# A nanobody at the helical face of SufE

A tryptophan projects from a helix of the Fe-S metabolism protein SufE, from Pseudomonadota, amid a patch of nonpolar side chains edged with charged ones. This patch is the target of a nanobody that we follow through successive substitutions. The structures and binding effects described here may be plausible, but all are computed and none is measured.

The target sequence is: MTEMDNQEEIIETFDLFDDWLQKYQYIIDLGKELPELDKKYKVDKNLLAGCQSQVWLIHEYKDGLLHFYANSDAAIVSGLIALVMTIYSGQTPQYIVETEPDFIELIGLSSHLSQTRSNGLNAMIEKIQSIAQVHLD

The starting nanobody is: QVQLVESGGGLVQPGGSLRLSCAASRSLLDVEAAGWYRQAPGKERESVASHFSSGVTNYADSVKGRFTISRDNAKNTVYLQMNSLKPEDTAVYYCTTLHRGETRPSWGQGTQVTVSS

Computed backbone of the complex, before any changes:
């Protein structure tokens, strides 16, 4: 039985929206579900470079899976983080390295995001994939 | 709690022009997106023009080439220049913005545009 990939589910959900406001609202609502990162992790060593908004990222490797936790001070950015976590968090290092972020183009938001936000989103995914690469022998 | 106040609506002849203004109570430098929507009686609200933080603008097919969205950051004002107006442009026009940190878009109260044949 083939299960639908989380990335495929995201793309199908965004196909239901006709309007940028609906898409932005959905993303912001996903960001509201993002667990609050403990304040002790909101320090400079956990900041992602290249983000206009402050984004903190930590990870944990347990039972063969990588788990990522991140927060931001901007509502739309928190929603974008939630999308990234849905795809990449709780997955094997092999899956993470092999999974291209096709959703960025396919949900129709790449042209609406500033260059700085696009760079930050790509930087987060690259960081996640580099962390996963370390766990592959 | 961003306040948006639209102005510039009114009655105009077909082929005429109007410029709508939307004064925001908070800096447009914080904006993720701004836009104009319209709603005619008995119809659903529809997107007319949008301006994104990327600098990209989008327009409904029915208004392309006739309407232009712009903004003046010094005045915290979003504009909609409407040229070559048609009777089907008759609607209440609403300004909306999504500012950084807001979890819902802000909406104005609307301004009536009437294009009489």
């Amino acid at each position: 039985m083939t299960e639908m990939d989380n990335q495929e589910e995201i793309i199908e959900t965004f196909d239901l929206f006709d309007d940028w406001l609906q898409k932005y609202q959905y993303i912001i609502d996903l960001g509201k579900e993002l667990p609050e990162l403990d304040k002790k992790y909101k320090v400079d060593k956990n900041l992602l470079a290249g983000c206009q908004s402050q984004v903190w990222l930590i990870h944990e490797y347990k039972d063969g899976l990588l788990h990522f936790y991140a927060n931001s001070d901007a509502a739309i950015v928190s929603g974008l983080i939630a999308l990234v976590m849905t795809i990449y968090s709780g997955q094997t290092p092999q899956y993470i390295v092999e999974t291209e972020p096709d959703f960025i183009e396919l949900i129709g938001l790449s042209s609406h995001l500033s260059q700085t936000r696009s760079n930050g989103l790509n930087a987060m995914i690259e960081k996640i994939q580099s962390i996963a690469q370390v766990h592959l022998d | 709690q961003v306040q948006l106040v639209e102005s510039g609506g009114g009655l105009v002849q077909p082929g005429g022009s109007l410029r709508l203004s939307c004064a925001a109570s908070r800096s447009l430098l914080d904006v993720e997106a701004a836009g104009w929507y319209r709603q005619a009686p008995g119809k659903e609200r529809e997107s007319v023009a949008s301006h994104f933080s990327s600098g990209v603008t989008n327009y409904a097919d029915s208004v392309k080439g006739r309407f232009t969205i712009s903004r003046d950051n010094a005045k915290n004002t979003v504009y909609l220049q409407m040229n070559s107006l048609k009777p089907e442009d008759t609607a209440v026009y609403y300004c909306t913005t999504l500012h950084r940190g807001e979890t819902r878009p802000s909406w104005g109260q609307g301004t009536q545009v009437t294009v009489s044949s």

Residues are numbered sequentially along each chain, without an antibody numbering scheme. They belong to the nanobody unless assigned to SufE or the target. Each mutant is compared with the parent, the best design up to that point.

At the start, Ala33 in CDR1, framework Tyr37, and Ser50 and Phe52 in CDR2 surround SufE Trp20. Phe52 and Ser54 lie against SufE His112, while CDR3 runs along the helix bearing the target's Leu21, Tyr24 and Ile28. Glu32 in CDR1 forms a salt bridge with SufE Arg117.

## The three loops at the interface

Once glutamate 32 to leucine, phenylalanine 52 to alanine and threonine 103 to histidine are in the sequence, predicted affinity is lower. The model cannot place this mutant reliably, so its contacts are unknown. It gives up the charge that pairs with SufE Arg117 and the ring that covers the target's Trp20 and His112, and it enlarges a CDR3 side chain beside SufE Ile28 and Lys32. Any of these could matter, and the parent stays.

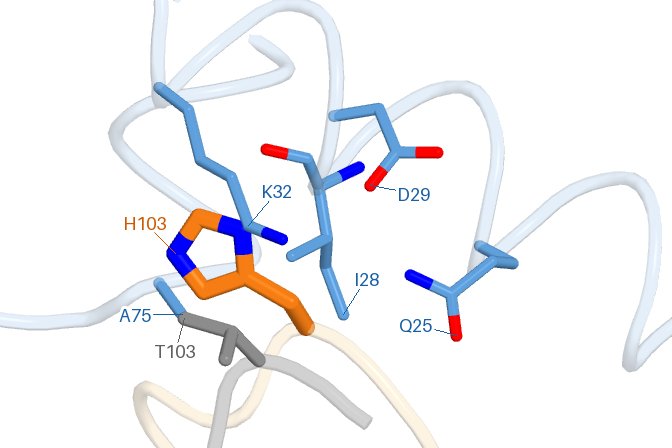
Threonine 103 to histidine, laid onto the parent's pose near SufE Gln25, Ile28 and Lys32, with the old side chain gray, the new one orange and target residues blue. Dashes in these pictures mark polar contacts in a single prediction; the description keeps to bonds found in a majority of the models.

On this prediction, serine 54 to glycine, glycine 101 to isoleucine and threonine 103 to isoleucine would make binding little different. Gly54 loses the serine's hydrogen bonds to the backbone of SufE Ser111 and His112, and Ile101 in CDR3 only grazes the target. Ile103, branched like threonine, preserves the packing and the backbone hydrogen bond to SufE Gln25. New hydrogen bonds elsewhere may offset the losses. None of the substitutions is kept.

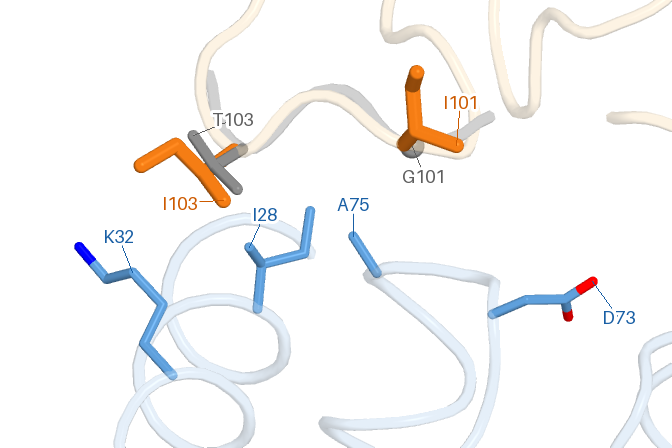
Threonine 103 and glycine 101 to isoleucine, with SufE Ile28, Lys32, Asp73 and Ala75.

Valine 56 to arginine with arginine 100 to glutamate likely leaves the nanobody neither tighter nor looser than the parent. Arg56 in CDR2 reaches SufE Ser111 and His112. In CDR3, the original Arg100 hydrogen-bonds to SufE Ser53 but sits near the like charge of SufE Arg117, with which Glu100 instead forms a salt bridge. However, Ala33 and Ser50 lose contact with the target's Trp20, perhaps cancelling the gain. The parent is retained.

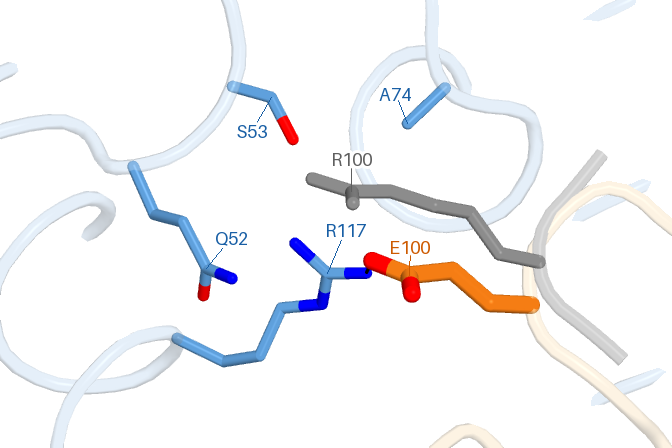
Arginine 100 to glutamate, with SufE Ser53 and Arg117.

Carrying phenylalanine 52 to threonine, serine 53 to isoleucine and leucine 98 to isoleucine, the nanobody is predicted to be severely impaired, and no dependable pose emerges. In the parent, Leu98 in CDR3 rests on SufE Tyr24 and Ile28, and Ser53 in CDR2 brushes SufE His112 and Ser114. All the replacements branch close to the backbone, which may crowd these sites, and the ring at 52 is gone. The mutant is discarded.

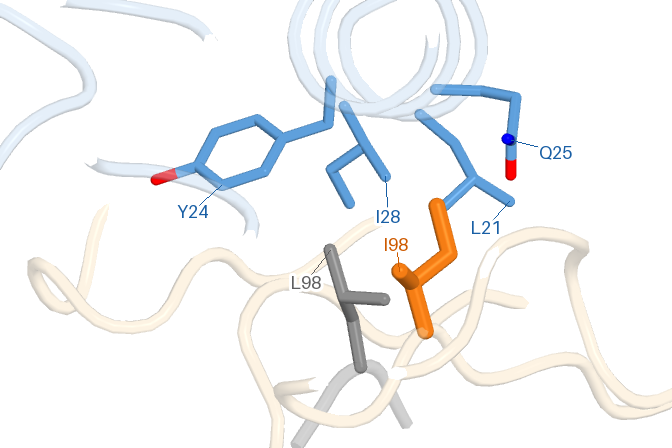
Leucine 98 to isoleucine, with SufE Leu21, Tyr24, Gln25 and Ile28.

Judged against the parent, phenylalanine 52 to lysine with serine 54 to threonine confers greatly diminished binding in the model. Again the pose is uncertain. A flexible, charged lysine is probably a poor partner for the target's Trp20, and threonine adds a methyl group where serine approaches the target backbone. The parent stands.

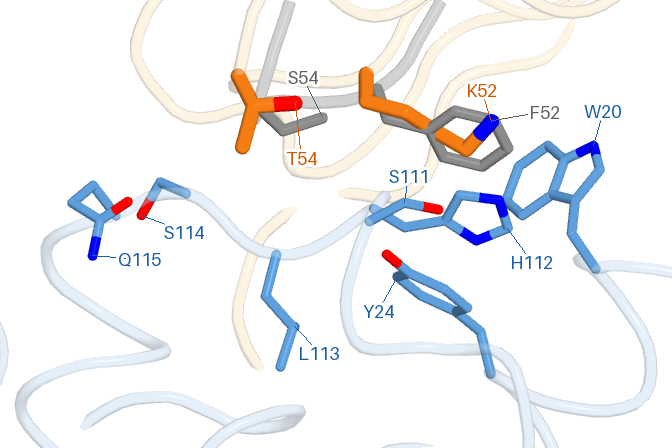
Phenylalanine 52 to lysine and serine 54 to threonine, laid onto the parent's pose near SufE Trp20, Tyr24 and His112.

## The tryptophan helix and the neighbouring charges

With alanine 33 to methionine, arginine 100 to glutamate and proline 105 to phenylalanine in place, predicted affinity is higher. Met33 extends the alanine's contact with SufE Trp20 to the adjacent Leu21, although Ser50 loses its hold on the tryptophan. Phe105 in CDR3 covers SufE Tyr24 as well as the Leu21 that proline reached. Glu100 makes only slight contact with SufE Arg117 here, but removes the like charge. Fuller nonpolar packing and reduced repulsion may both contribute. This mutant becomes the parent.

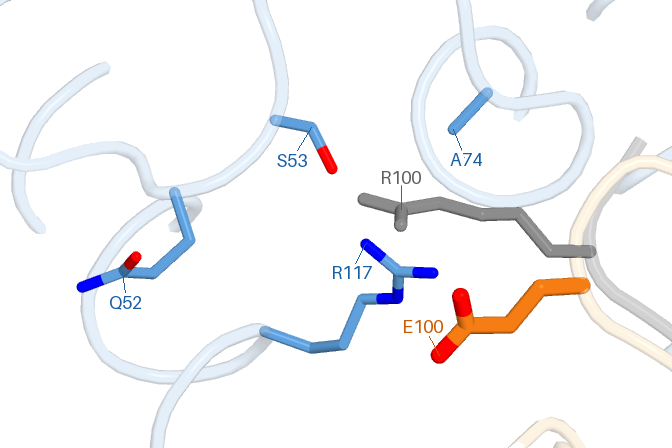
Arginine 100 to glutamate, near SufE Gln52, Ser53, Ala74 and Arg117.

Phenylalanine 52 to threonine with asparagine 58 to threonine would, by this prediction, weaken binding. In the new parent, Phe52 spans SufE Trp20, Tyr24 and His112, whereas Thr52 reaches only the histidine. Thr58 in CDR2 also drops the asparagine's hydrogen bond to that histidine. Extra packing by Met33 and Val56 apparently does not compensate, and neither substitution is kept.

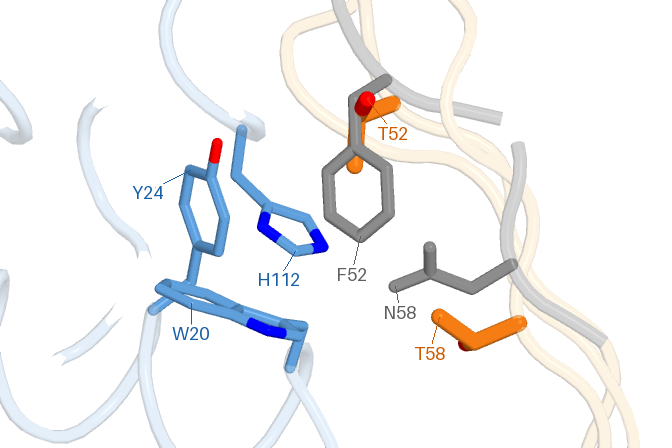
Phenylalanine 52 and asparagine 58 to threonine, with SufE Trp20, Tyr24 and His112.

Glycine 101 to arginine likely makes the nanobody a tighter binder. Where glycine merely skims SufE Ala75, arginine reaches SufE Asp73, forming a salt bridge and a hydrogen bond to its backbone. Ser53 and Ser54 also gain hydrogen bonds to the target backbone. Because the substitution is made alone, the gain belongs to it, plausibly through charge pairing. Arg101 is carried forward.

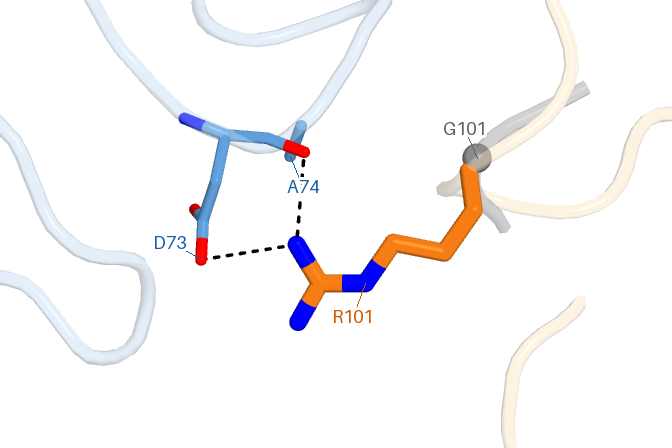
Glycine 101 to arginine, with SufE Asp73 and Ala74.

Carrying threonine 96 to alanine and glutamate 100 to asparagine, the nanobody is impaired in predicted binding. Either residue at 96, at the base of CDR3, has only marginal contact with SufE Leu21. Neutral Asn100 retains a main-chain hydrogen bond with SufE Ala75 but loses the salt bridge that the parent's Glu100 now makes with SufE Arg117. Arg101 also releases SufE Asp73, so lost charge pairing is a reasonable explanation. The parent is unchanged.

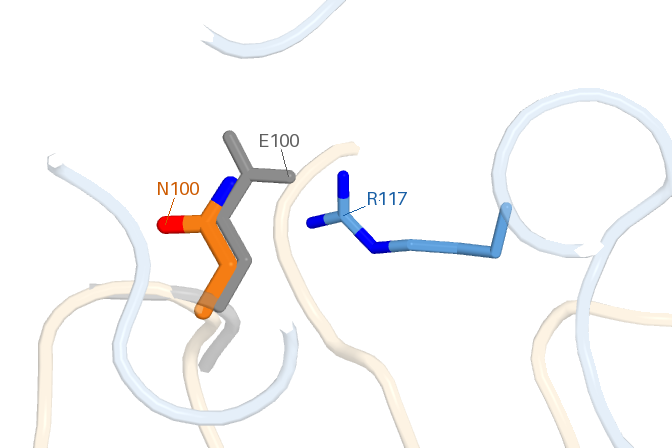
Glutamate 100 to asparagine, with SufE Arg117.

## CDR2 and the target histidine

Against the parent, phenylalanine 52 to lysine, serine 53 to alanine and arginine 101 to asparagine confer much poorer predicted binding. Lys52 touches SufE His112 but abandons the target's Trp20 and Tyr24. Ala53 lacks the hydroxyl that bonds to the backbone of SufE Ser114, and the shorter, neutral Asn101 no longer holds SufE Asp73. The damage cannot be apportioned, and all are rejected.

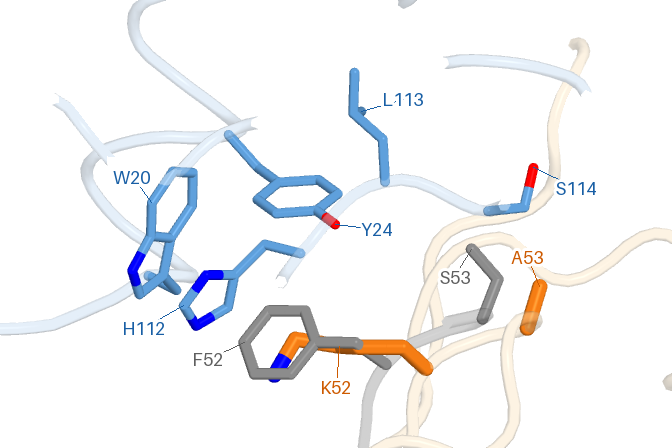
Phenylalanine 52 to lysine and serine 53 to alanine, with SufE Trp20, Tyr24, His112 and Ser114.

Once phenylalanine 52 to leucine and valine 56 to phenylalanine are introduced, computed affinity falls sharply. Leu52 still meets SufE Trp20, Tyr24 and His112, and Phe56 lies on the histidine that valine only brushes. Yet Ser53 and Ser54 lose hydrogen bonds to the backbone of SufE Ser114 and Ser111, respectively. The parent is kept.

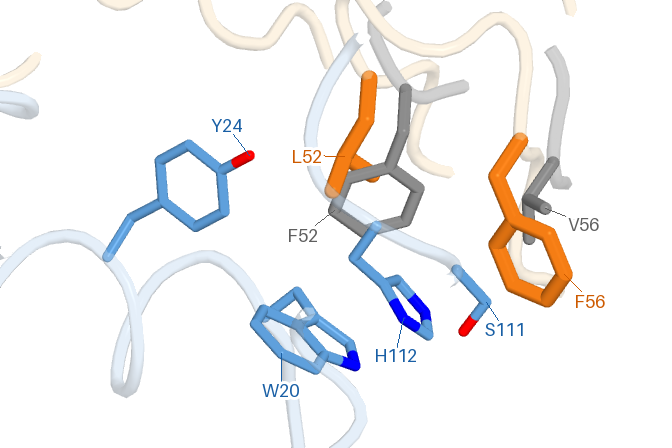
Phenylalanine 52 to leucine and valine 56 to phenylalanine, with SufE Trp20, Tyr24, Ser111 and His112.

On this prediction, valine 56 to phenylalanine alone would make binding about the same, and it is not adopted. The ring packs on SufE His112, while Asn58 loses its hydrogen bond there. This result points to Leu52 as the main liability in the preceding mutant. Nonpolar character seems insufficient at 52, where a flat ring may both fit the target's rings and position the neighbouring serines.

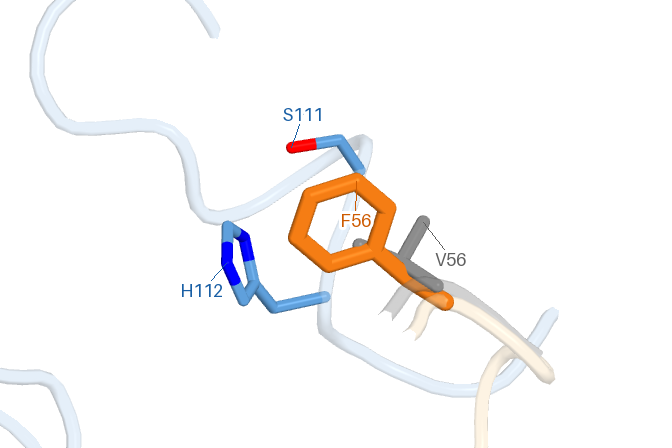
Valine 56 to phenylalanine, with SufE Ser111 and His112.

Serine 54 to isoleucine likely makes a far looser binder. Isoleucine touches the target from Ser111 through Ser114, but cannot supply the serine's side-chain hydrogen bonds. Glu32 also loses its packing on SufE Ile76, and Met33 on SufE Trp20 and Tyr24. Since glycine was tolerated in an earlier combination, bulk that displaces the nanobody may matter more than the missing hydroxyl. Ser54 stays.

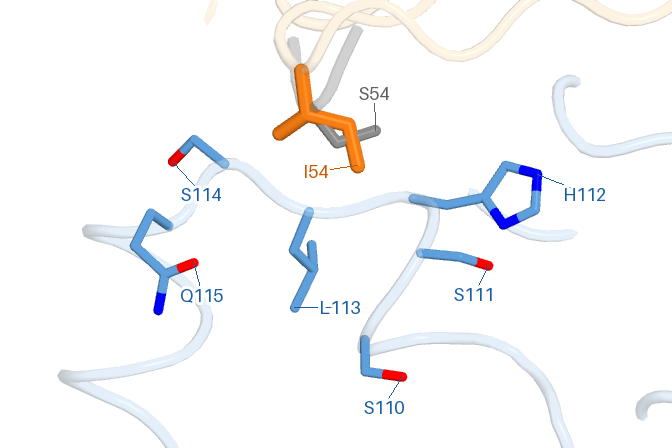
Serine 54 to isoleucine, with SufE Ser110 through Gln115.

## The rim and CDR3

Carrying valine 56 to alanine and glutamate 102 to aspartate, the nanobody is improved in predicted binding. Both side chains become shorter and remain peripheral, Ala56 near SufE Ser111 and Asp102, in CDR3, near SufE Ile28 and Ala75. Glu100 gains a main-chain hydrogen bond with SufE Ile76, while Asn58 loses its bond to SufE His112. These contacts do not clearly explain the gain. The mutant becomes the parent.

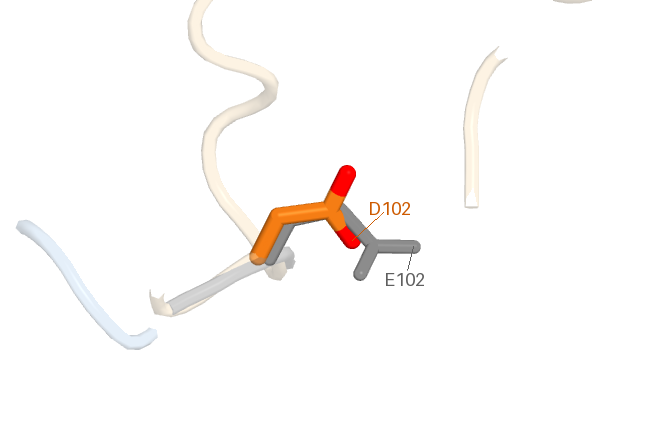
Glutamate 102 to aspartate, with no target residue close enough to be drawn.

Relative to this parent, methionine 33 to glutamine with aspartate 102 to isoleucine greatly diminishes modelled binding. Glutamine is similar in length to methionine, but its polar amide makes only glancing contact with SufE Trp20, Leu21 and Tyr24. Ile102 finds little to pack against, and the bond from Glu100 to SufE Ile76 disappears. Lost nonpolar packing is a plausible cause, though not an isolated one. Both substitutions are dropped.

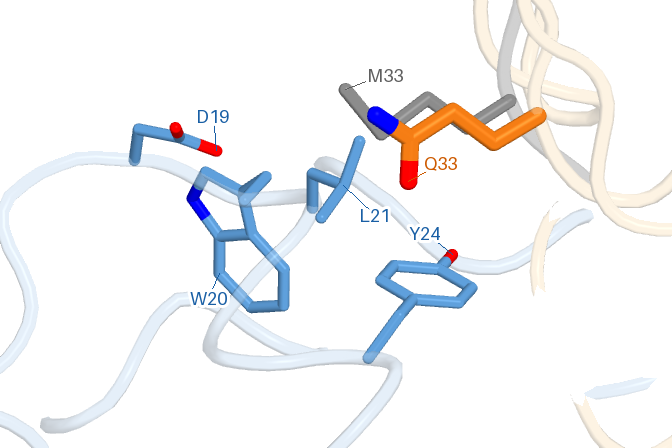
Methionine 33 to glutamine, with SufE Asp19, Trp20, Leu21 and Tyr24.

With glycine 55 to histidine, asparagine 58 to lysine and arginine 104 to glutamate, predicted affinity is essentially unchanged. Position 55 in CDR2 makes no lasting target contact either way, and 104 in CDR3 stays at the fringe of SufE Gln25. Lys58 packs more closely than asparagine on SufE Trp20 and His112, without evident benefit. The parent remains.

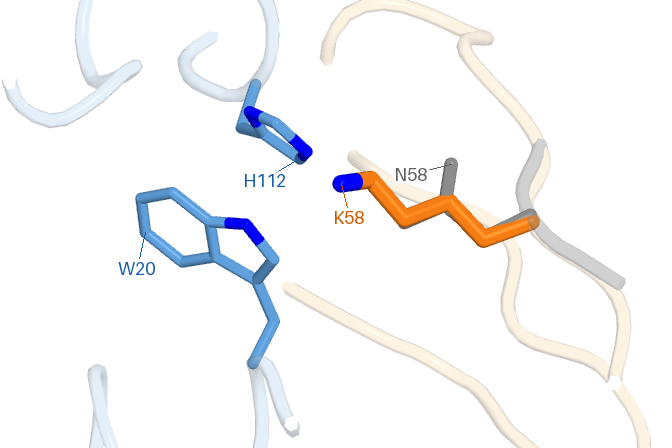
Asparagine 58 to lysine, with SufE Trp20 and His112.

Asparagine 58 to lysine and arginine 104 to glutamate, without the histidine, would likewise make little predicted difference. Lys58 now only skirts SufE Asp18 and Trp20, and Glu104 remains marginal. Even a charge reversal seems tolerable at this edge, but neither change is retained.

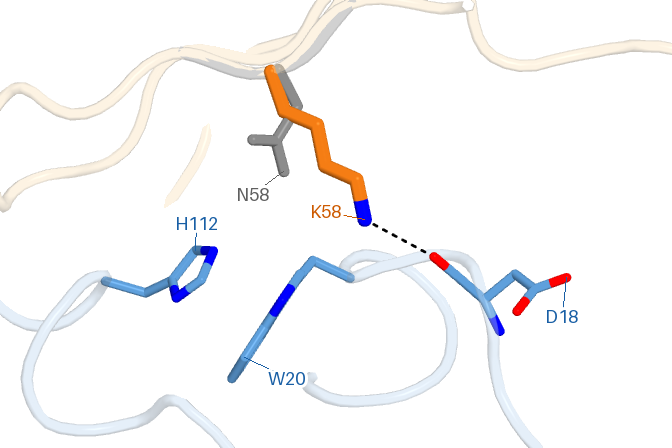
Asparagine 58 to lysine, with SufE Asp18, Trp20 and His112.

Restoring the starting residues with glutamate 100 to arginine and arginine 101 to glycine likely loosens binding greatly. Arg100 bonds to SufE Ser53 and pairs with SufE Asp73, but faces the like charge of SufE Arg117 and loses the main-chain bonds to SufE Ala75 and Ile76. Gly101 removes a side chain that, in this parent, only lightly touches the target's Asp73. The result suggests that the placement of the charges matters, and the parent is kept.

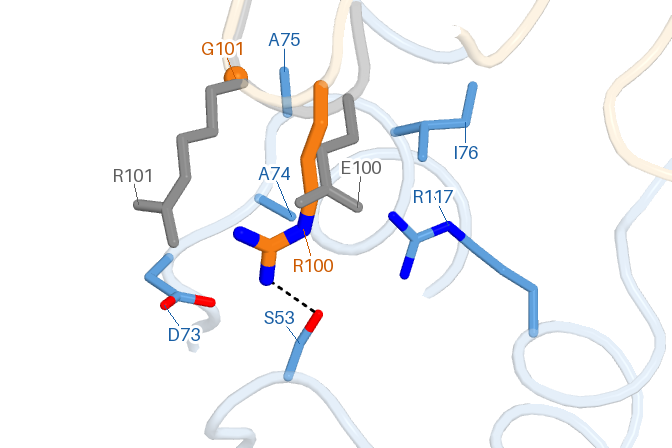
Glutamate 100 to arginine and arginine 101 to glycine, with SufE Ser53, Asp73, Ala75, Ile76 and Arg117.

## What the SufE surface favors

The best design carries Met33, Ala56, Glu100, Arg101, Asp102 and Phe105. It has a confidently modelled interface and is predicted to bind far better than the starting nanobody.

Its sequence is: QVQLVESGGGLVQPGGSLRLSCAASRSLLDVEMAGWYRQAPGKERESVASHFSSGATNYADSVKGRFTISRDNAKNTVYLQMNSLKPEDTAVYYCTTLHERDTRFSWGQGTQVTVSS

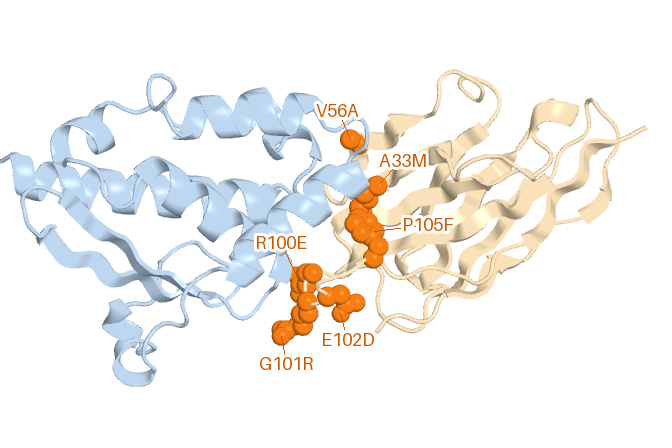
The final complex, with SufE pale blue, the nanobody pale orange and side chains that differ from the start as orange spheres.

The predictions favor broad nonpolar cover over SufE Trp20, Leu21, Tyr24 and Ile28, supplied by Met33, Phe52, Leu98 and Phe105, with framework Tyr37 and Trp107 alongside. Every mutant lacking the aromatic ring at 52 fares worse, although each carries other substitutions too. Beside the target's His112, the preference is for small residues, with Ser53 and Ser54 bonding to the exposed target backbone.

The favored charges are glutamates at 32 and 100, facing SufE Arg117, and arginine at 101, toward SufE Asp73, although that pairing is not present in every model. Positions 55, 56, 58 and 104 appear more permissive. The predictions argue against replacing Phe52, adding bulk at 54, placing a polar side chain at 33, or returning a positive charge to 100.